Designing a minibinder against an archaeal PadR family regulator

The target is a DNA-binding PadR family transcriptional regulator from Archaea.

Target sequence: MYDLTKFQRDILYVIAGQDEPHGLAIKDELEEYYENEIHHGRLYPNLDEVVDKGLVEKGKVDRRTNYYTITARGQRELEARREWEDQYVGELLSSTE

Starting binder sequence: GREVLSEGELEEEIRFFRRNPYGYYDLIYDIMKFEKELGLYYGLYPYYIPFSSFDRAFAYVIDLLRRNPREFIRRLFERHEEYERYLRRRQ

Co-folded model of the target and the binder:
């Protein structure tokens, strides 16, 4: 888990926040966030790596298109990350209501 | 026994590819990785293109599909069925 890159972690958040996205939807969302183009050759190997690590499951929308969904393990990893983040910024960010 | 795509399904896929070639990127990526991992260099993976040029490998396969969509779309789905069987065995 600590071997995840920043980009792979952002991928996990996008997948968890969308309802079973396909690769193009993930790409579009990340491009909007980064305000920069993301090449298929960067995105696809990183998607595959998080699938191989058991954090994301790959399914099929139709004969040619995959969808991605967060696994129970992936969800637990995101929950742990958020708890860790809240240790440092939780009070600061909640005071800005 | 049965072919992966019927003739009608193949014609549907050819029409889809002509309108939206990039709708094939998931399928192409999965097959290229499968072929590379298993050393199946007679498939769609252009093994003469190094992995550092992965985007060029995609462009090469898209270009093959543009020039002979009937043959290469059929081959894509046949190889994809093999990939699906391989993944099931790993579980």
């Amino acid at each position: 888990m600590y071997d995840l890159t920043k980009f792979q972690r952002d991928i996990l958040y996008v997948i968890a926040g969308q309802d079973e996205p396909h690769g193009l939807a993930i790409k579009d969302e990340l491009e909007e966030y980064y305000e920069n183009e993301i090449h298929h050759g960067r995105l696809y190997p990183n998607l595959d790596e998080v699938v191989d690590k058991g954090l994301v499951e790959k399914g099929k929308v139709d004969r040619r298109t995959n969808y991605y969904t967060i696994t129970a393990r992936g969800q637990r990893e995101l929950e742990a990350r958020r708890e860790w983040e809240d240790q440092y910024v939780g009070e600061l960010l909640s005071s800005t209501e | 026994g049965r072919e992966v795509l019927s003739e009608g399904e193949l014609e549907e896929e050819i029409r889809f590819f002509r309108r939206n070639p990039y709708g094939y990127y998931d399928l192409i990526y999965d097959i290229m990785k499968f072929e590379k991992e298993l050393g199946l260099y007679y498939g769609l993976y252009p093994y003469y293109i190094p992995f550092s040029s992965f985007d060029r490998a995609f462009a090469y396969v898209i270009d093959l599909l543009r020039r002979n969509p009937r043959e290469f779309i059929r081959r894509l789905f046949e190889r994809h069925e093999e990939y699906e069987r391989y993944l099931r065995r790993r579980q």

All structures and binding effects described here were predicted by computation, and none was measured.

The first round changed the binder's tyrosine 25 to glutamate and aspartate 55 to asparagine. Tyr25 had rested against the target's His40 and Tyr44, while Asp55 hydrogen-bonded to the target's Gly41 backbone. The pair was predicted to be detrimental to binding. No reliable complex emerged, perhaps because a charged carboxylate covers aromatic rings poorly.

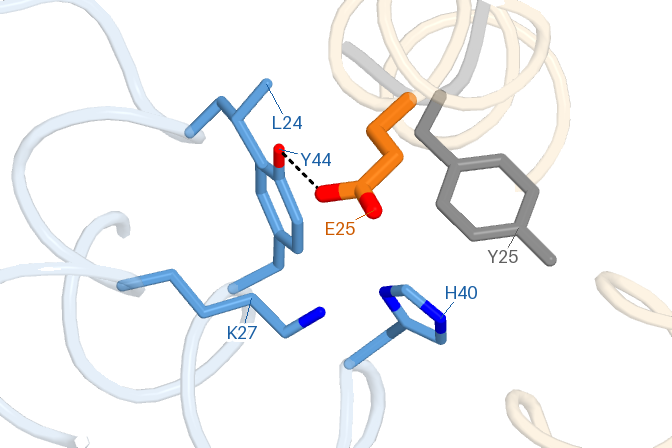
Tyrosine 25 to glutamate near the target's His40 and Tyr44, with the old side chain gray, the new one orange and target residues blue. Only one of the repeated predictions is pictured each time, with dashes for its possible hydrogen bonds; some don't hold up in repeat predictions, and the text doesn't count them.

Round two changed leucine 5 to valine, glutamate 13 to aspartate and aspartate 26 to phenylalanine. On the target, Leu5 had grazed Arg63, Glu13 had formed salt bridges with Arg63 and Arg64, and Asp26 had hydrogen-bonded to Tyr44 and the Asn66 backbone. This variant was expected to bind much less strongly. Its placement was uncertain, and phenylalanine's inability to make aspartate's hydrogen bonds was one plausible cause.

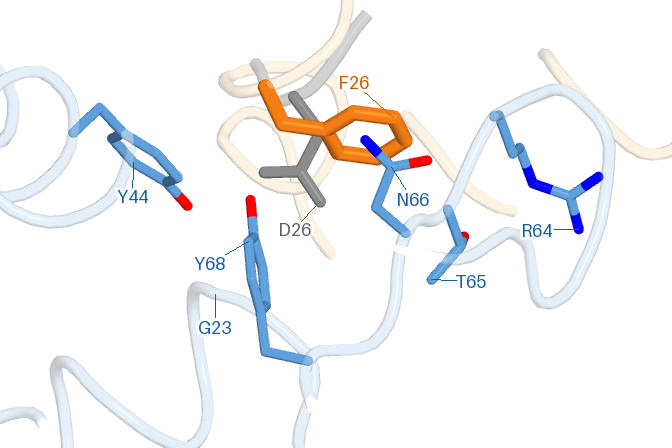
Aspartate 26 to phenylalanine near the target's Tyr44, Thr65 and Asn66.

Round three combined glutamate 9 to arginine with aspartate 55 to asparagine. These residues had bonded to the target's Arg63 and Gly41, respectively. The variant was modelled as a worse binder than the starting design. Asn55 kept its hydrogen bond and touched the target's His39, but Arg9 found no stable partner, so the lost charge pairing was the likelier culprit.

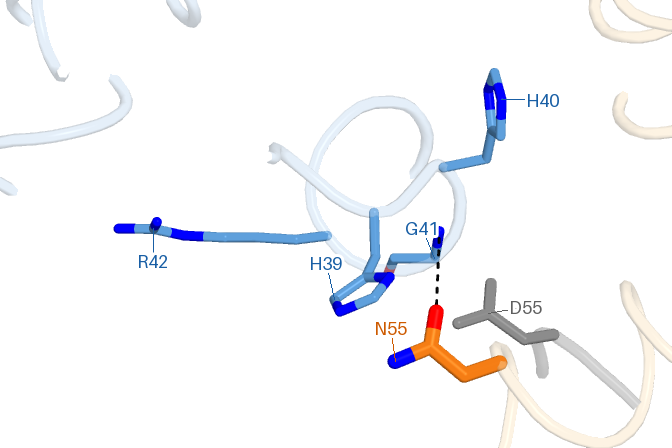
Aspartate 55 to asparagine beside the target's His39 and Gly41.

Round four changed leucine 27 to aspartate and aspartate 30 to glutamine. Leu27 had lain against the target's Arg64, with a hydrogen bond between their backbones, and Asp30 had engaged the target's Lys58 and Asn66. The prediction was strongly unfavorable. No dependable pose remained, possibly because nonpolar packing and a salt bridge were removed together.

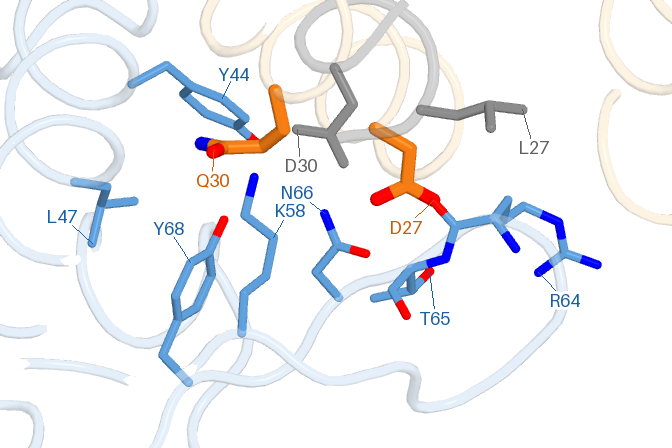
Leucine 27 to aspartate and aspartate 30 to glutamine, overlaid on the earlier pose near the target's Lys58, Arg64 and Asn66.

Round five changed aspartate 26 to glutamate and tyrosine 29 to isoleucine. Asp26 had bonded to the target's Tyr44 and Asn66, and Tyr29 had packed against the target's Tyr44 and Asp48. The mutations were predicted to be highly detrimental. The complex was unresolved. Glutamate preserved the charge, so its extra length or the missing ring at 29 may have mattered.

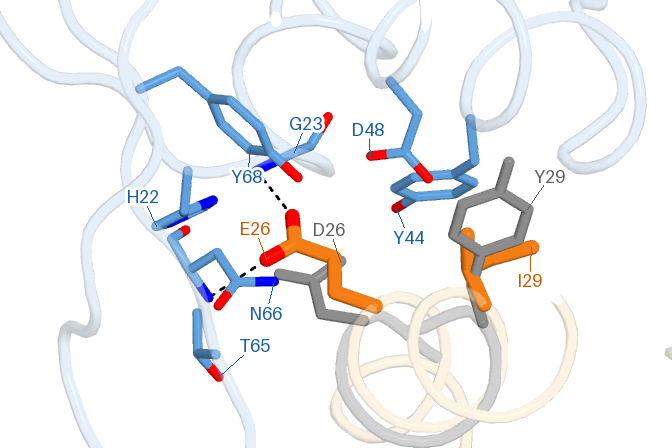
Aspartate 26 to glutamate and tyrosine 29 to isoleucine near the target's Tyr44, Asp48 and Asn66.

Round six changed glutamate 13 to glutamine, tyrosine 24 to phenylalanine and tyrosine 25 to tryptophan. On the target, Glu13 had paired with Arg63 and Arg64, Tyr24 had touched Arg64, and Tyr25 had covered His40 and Tyr44. So edited, the binder was expected to bind less strongly. Phe24 kept its contact and Trp25 additionally reached the target's Leu24 and Lys27, but Gln13 only hydrogen-bonded to Arg64. The broader packing may not have repaid the lost charge.

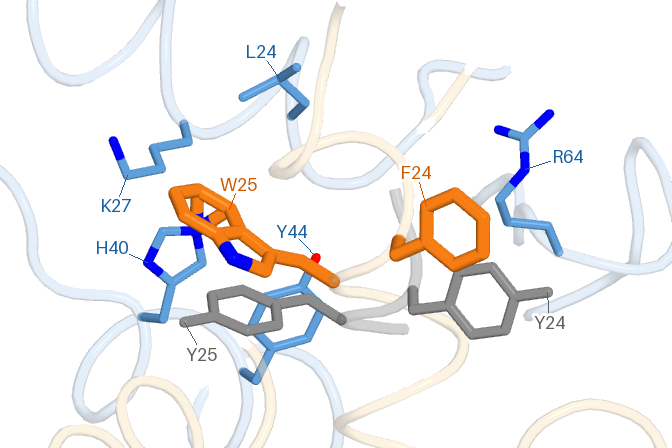
Tyrosine 24 to phenylalanine and tyrosine 25 to tryptophan near the target's His40, Tyr44 and Arg64.

Round seven paired aspartate 26 to tyrosine with tyrosine 29 to isoleucine. Both original residues had contacted the target's Tyr44. The variant was computed to be a far worse binder than the best design so far. It had no trustworthy pose, and since both positions again changed together, neither could be blamed alone.

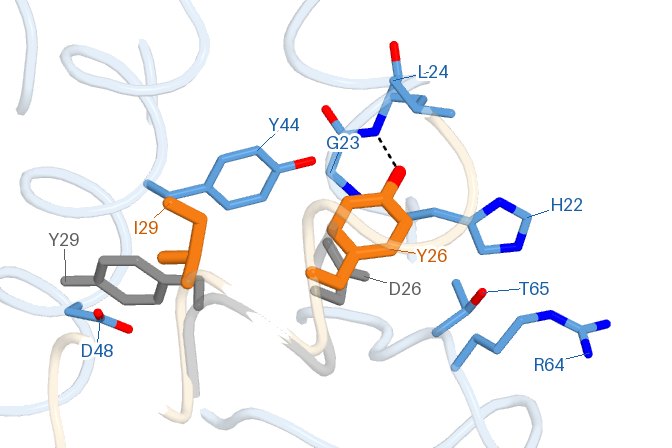
Aspartate 26 to tyrosine and tyrosine 29 to isoleucine near the target's Gly23, Tyr44 and Asp48.

Round eight changed phenylalanine 16 to methionine and aspartate 55 to serine. Phe16 had leaned on the target's Arg64, and Asp55 had bonded to the target's Gly41. The predicted effect was unfavorable. The binder's position was uncertain, leaving no contacts to interpret, though serine may have been too short to reach Gly41.

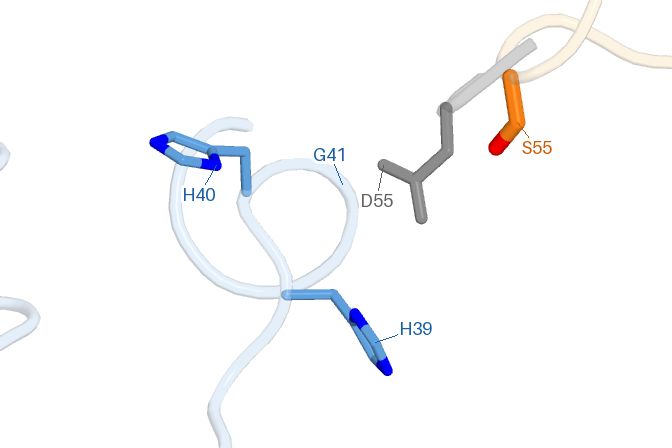
Aspartate 55 to serine, overlaid on the earlier pose beside the target's His39, His40 and Gly41.

Round nine changed tyrosine 25 to leucine and tyrosine 29 to tryptophan. On the target, Tyr25 had touched His40 and Tyr44, and Tyr29 had touched Tyr44 and Asp48. The pair was predicted to be beneficial and was carried forward. Leu25 preserved the packing, while Trp29 added the target's Pro45 and a hydrogen bond to Asp48. An indole offers both a broad face and an NH donor, which plausibly suited this patch, although the mutations were not tested separately.

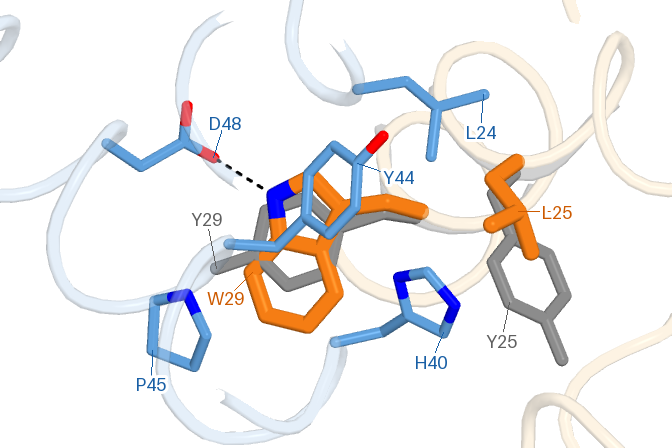
Tyrosine 25 to leucine and tyrosine 29 to tryptophan near the target's His40, Tyr44, Pro45 and Asp48.

Round ten changed tyrosine 22 to alanine, tryptophan 29 to isoleucine and phenylalanine 77 to glutamine. On the target, Tyr22 had brushed Leu24 and His40, Trp29 had spanned Tyr44, Pro45 and Asp48, and Phe77 had rested on Arg63. Much weaker binding was expected. No convincing complex formed, perhaps because so much aromatic surface was removed.

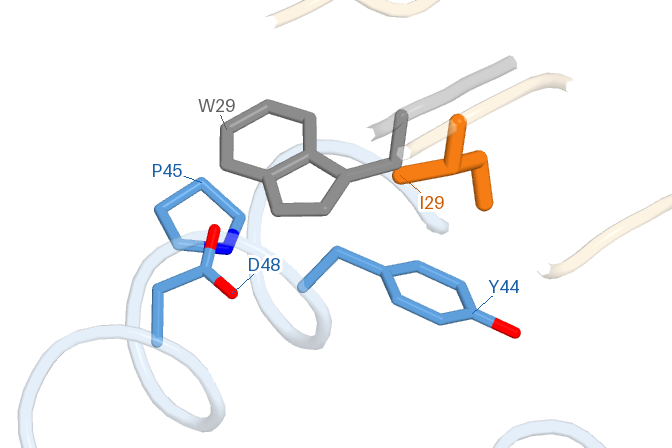
Tryptophan 29 to isoleucine near the target's Tyr44, Pro45 and Asp48.

Round eleven changed glutamate 12 to arginine and phenylalanine 54 to leucine. Glu12 by then had no lasting target contact, and Phe54 lay on the target's Gly41 and Pro45. The variant was modelled as a better binder and became the best design so far. Arg12 stayed uninvolved and Leu54 kept the same partners, while the binder's Asp26 traded some packing for hydrogen bonds to the target's Gly23 and Tyr44. The smaller leucine may have let the binder settle differently.

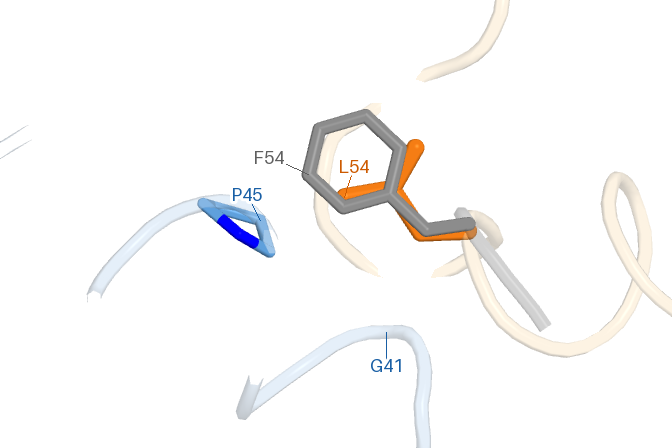
Phenylalanine 54 to leucine beside the target's Gly41 and Pro45.

Round twelve changed glycine 23 to glutamate and histidine 80 to phenylalanine. On the target, Gly23 had skimmed Arg64 and Thr65, and His80 had skimmed Lys60 and Arg63. The prediction showed essentially no effect, and the pair was set aside. Glu23 hydrogen-bonded to the target's His22 and touched its Leu24, and Phe80 packed against Lys60 and Arg63, but these contacts apparently added little.

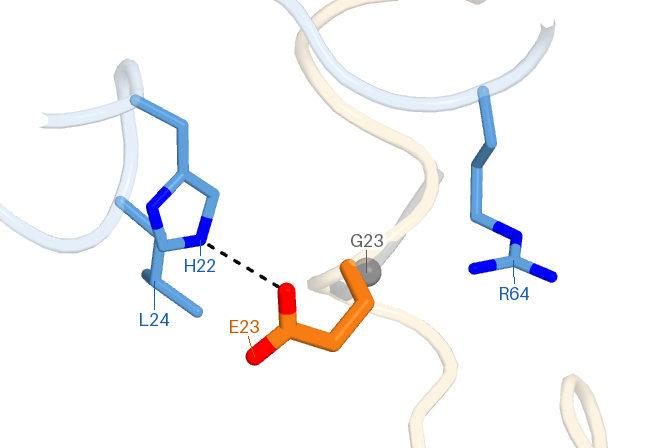
Glycine 23 to glutamate near the target's His22, Leu24 and Arg64.

Round thirteen changed phenylalanine 16 to serine and leucine 25 to isoleucine. Phe16 had packed against the target's Arg64, and Leu25 against its His40 and Tyr44. The mutations were predicted to be detrimental. Ser16 hydrogen-bonded to Arg64 and Ile25 kept its partners, but the binder's Asp26 lost its new hydrogen bonds and Glu9 lost its salt bridge. Branching close to the backbone at 25 may have disturbed the neighboring aspartate.

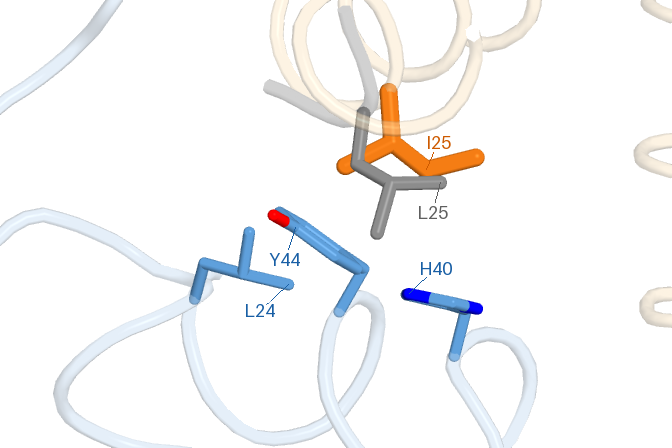
Leucine 25 to isoleucine near the target's Leu24, His40 and Tyr44.

Round fourteen combined phenylalanine 16 to valine with glycine 23 to glutamate and histidine 80 to phenylalanine. Phe16 had rested on the target's Arg64, while the other two had only grazed the target. This binder was expected to bind more strongly, and all three mutations were kept. Val16 and Glu23 made only glancing contacts, Phe80 packed against the target's Lys60, and the binder's Glu81 gained a salt bridge to the target's Arg63. Comparison with round twelve pointed to valine as the deciding addition, though its own contacts did not explain why.

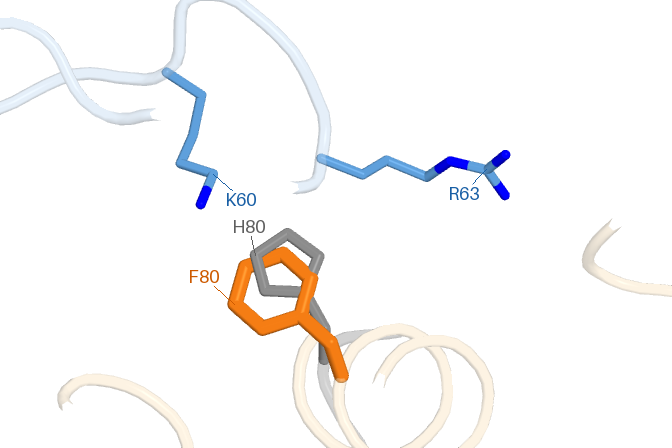
Histidine 80 to phenylalanine beside the target's Lys60 and Arg63.

Round fifteen changed leucine 25 to valine and aspartate 26 to tyrosine. On the target, Leu25 had covered His40 and Tyr44, and Asp26 had hydrogen-bonded to Gly23, Tyr44 and Asn66. The variant was computed to be a far worse binder. Val25 retained its partners, but Tyr26 merely packed against the target's Gly23, Tyr44 and Tyr68, and the binder's Leu27 lost its backbone bond to the target's Arg64. A bulky ring probably could not replace the compact polar network.

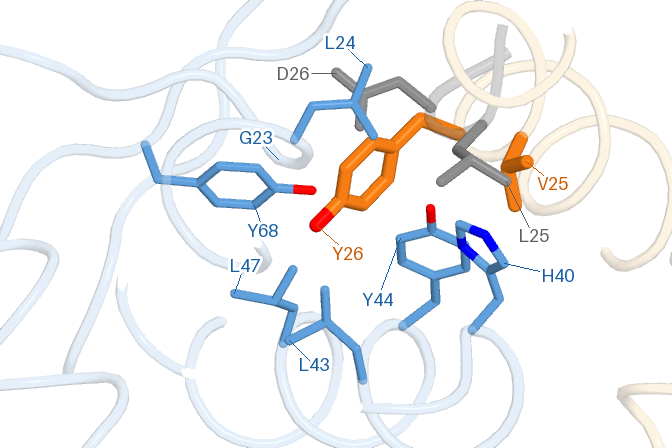
Leucine 25 to valine and aspartate 26 to tyrosine near the target's Gly23, His40, Tyr44 and Tyr68.

Round sixteen changed glutamate 23 to glutamine and glutamate 81 to tyrosine. On the target, Glu23 had brushed His22, Leu24 and Arg64, and Glu81 had paired with Arg63. The predicted effect was about neutral, and neither mutation was kept. Gln23 remained peripheral and Tyr81 made no steady contact, suggesting that this salt bridge was dispensable.

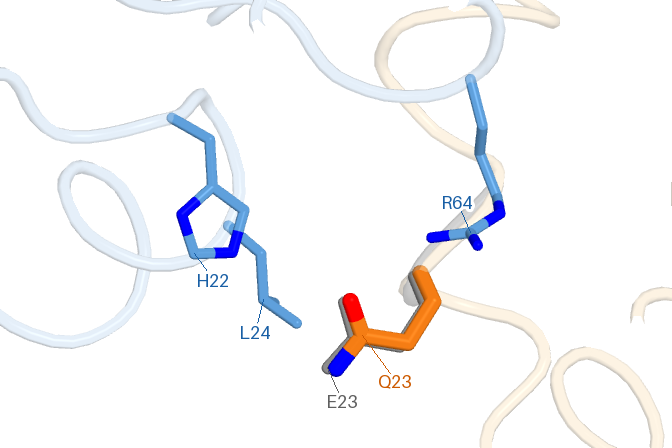
Glutamate 23 to glutamine near the target's His22, Leu24 and Arg64.

Round seventeen changed leucine 54 to phenylalanine and glutamate 81 to aspartate. Leu54 had sat on the target's Gly41 and Pro45, and Glu81 had paired with its Arg63. The mutations were predicted to be detrimental. Asp81 kept the salt bridge, but Phe54 left Pro45 for the target's His40 and Tyr44, and the binder's Asp26 lost its backbone bond to Tyr44. As in round eleven, leucine seemed the better fit.

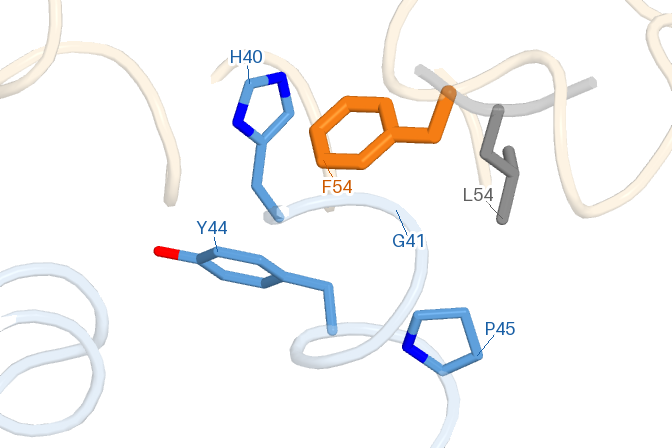
Leucine 54 to phenylalanine near the target's His40, Gly41, Tyr44 and Pro45.

Round eighteen changed leucine 25 to glycine and phenylalanine 58 to leucine. Both had packed against the target's His40 and Tyr44, and Phe58 also against its Gly41. The variant was expected to bind much less strongly. Gly25 scarcely reached the target, Leu58 retained only His40, and the binder's Leu54 lost its contacts. Shrinking both side chains probably left this patch poorly covered.

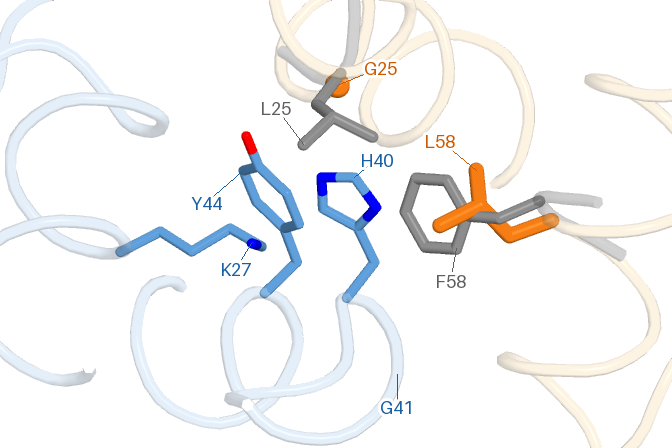
Leucine 25 to glycine and phenylalanine 58 to leucine near the target's His40, Gly41 and Tyr44.

The best design overall came from round fourteen and carried Arg12, Val16, Glu23, Leu25, Trp29, Leu54 and Phe80. It was predicted to bind far better than the starting design, with a confidently modelled interface.

Final binder sequence: GREVLSEGELEREIRVFRRNPYEYLDLIWDIMKFEKELGLYYGLYPYYIPFSSLDRAFAYVIDLLRRNPREFIRRLFERFEEYERYLRRRQ

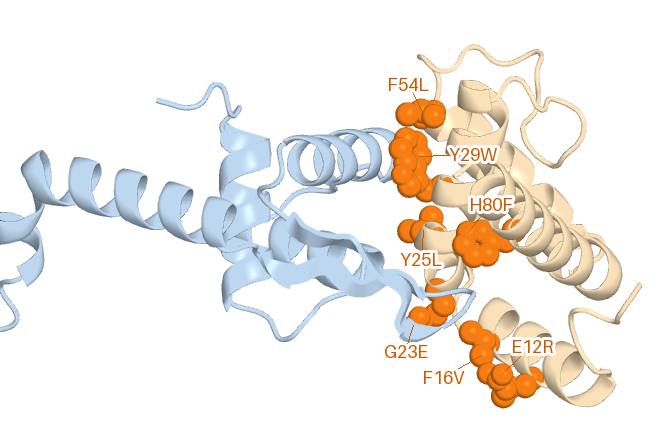
The whole final complex, with the target pale blue, the binder pale orange and side chains that differ from the start as orange spheres.

The predictions favored a binder that covered the target's His40, Gly41, Tyr44 and Pro45 with well-fitted hydrophobic side chains: leucine at 25 and 54, phenylalanine at 58, and tryptophan at 29, which also hydrogen-bonded to the target's Asp48. Alongside these, they favored a short aspartate at 26 bonding to the target's Gly23, Tyr44 and Asn66. The target's basic Lys58, Lys60, Arg63 and Arg64 were met by the binder's acidic Glu9, Glu13 and Asp30, with packing from Tyr24, Leu27 and Phe77. The binder's Lys33 paired with the target's Asp48, and its Asp55 bonded to the target's Gly41 backbone. Valine was favored at binder position 16, while 23 and 81 appeared more tolerant.

Because mutations came in groups, the warnings apply to combinations. The predictions disfavored variants that replaced the binder's Asp26, put isoleucine at 29, shrank or charged Leu25, or removed the negative charge at 9, 13 or 30.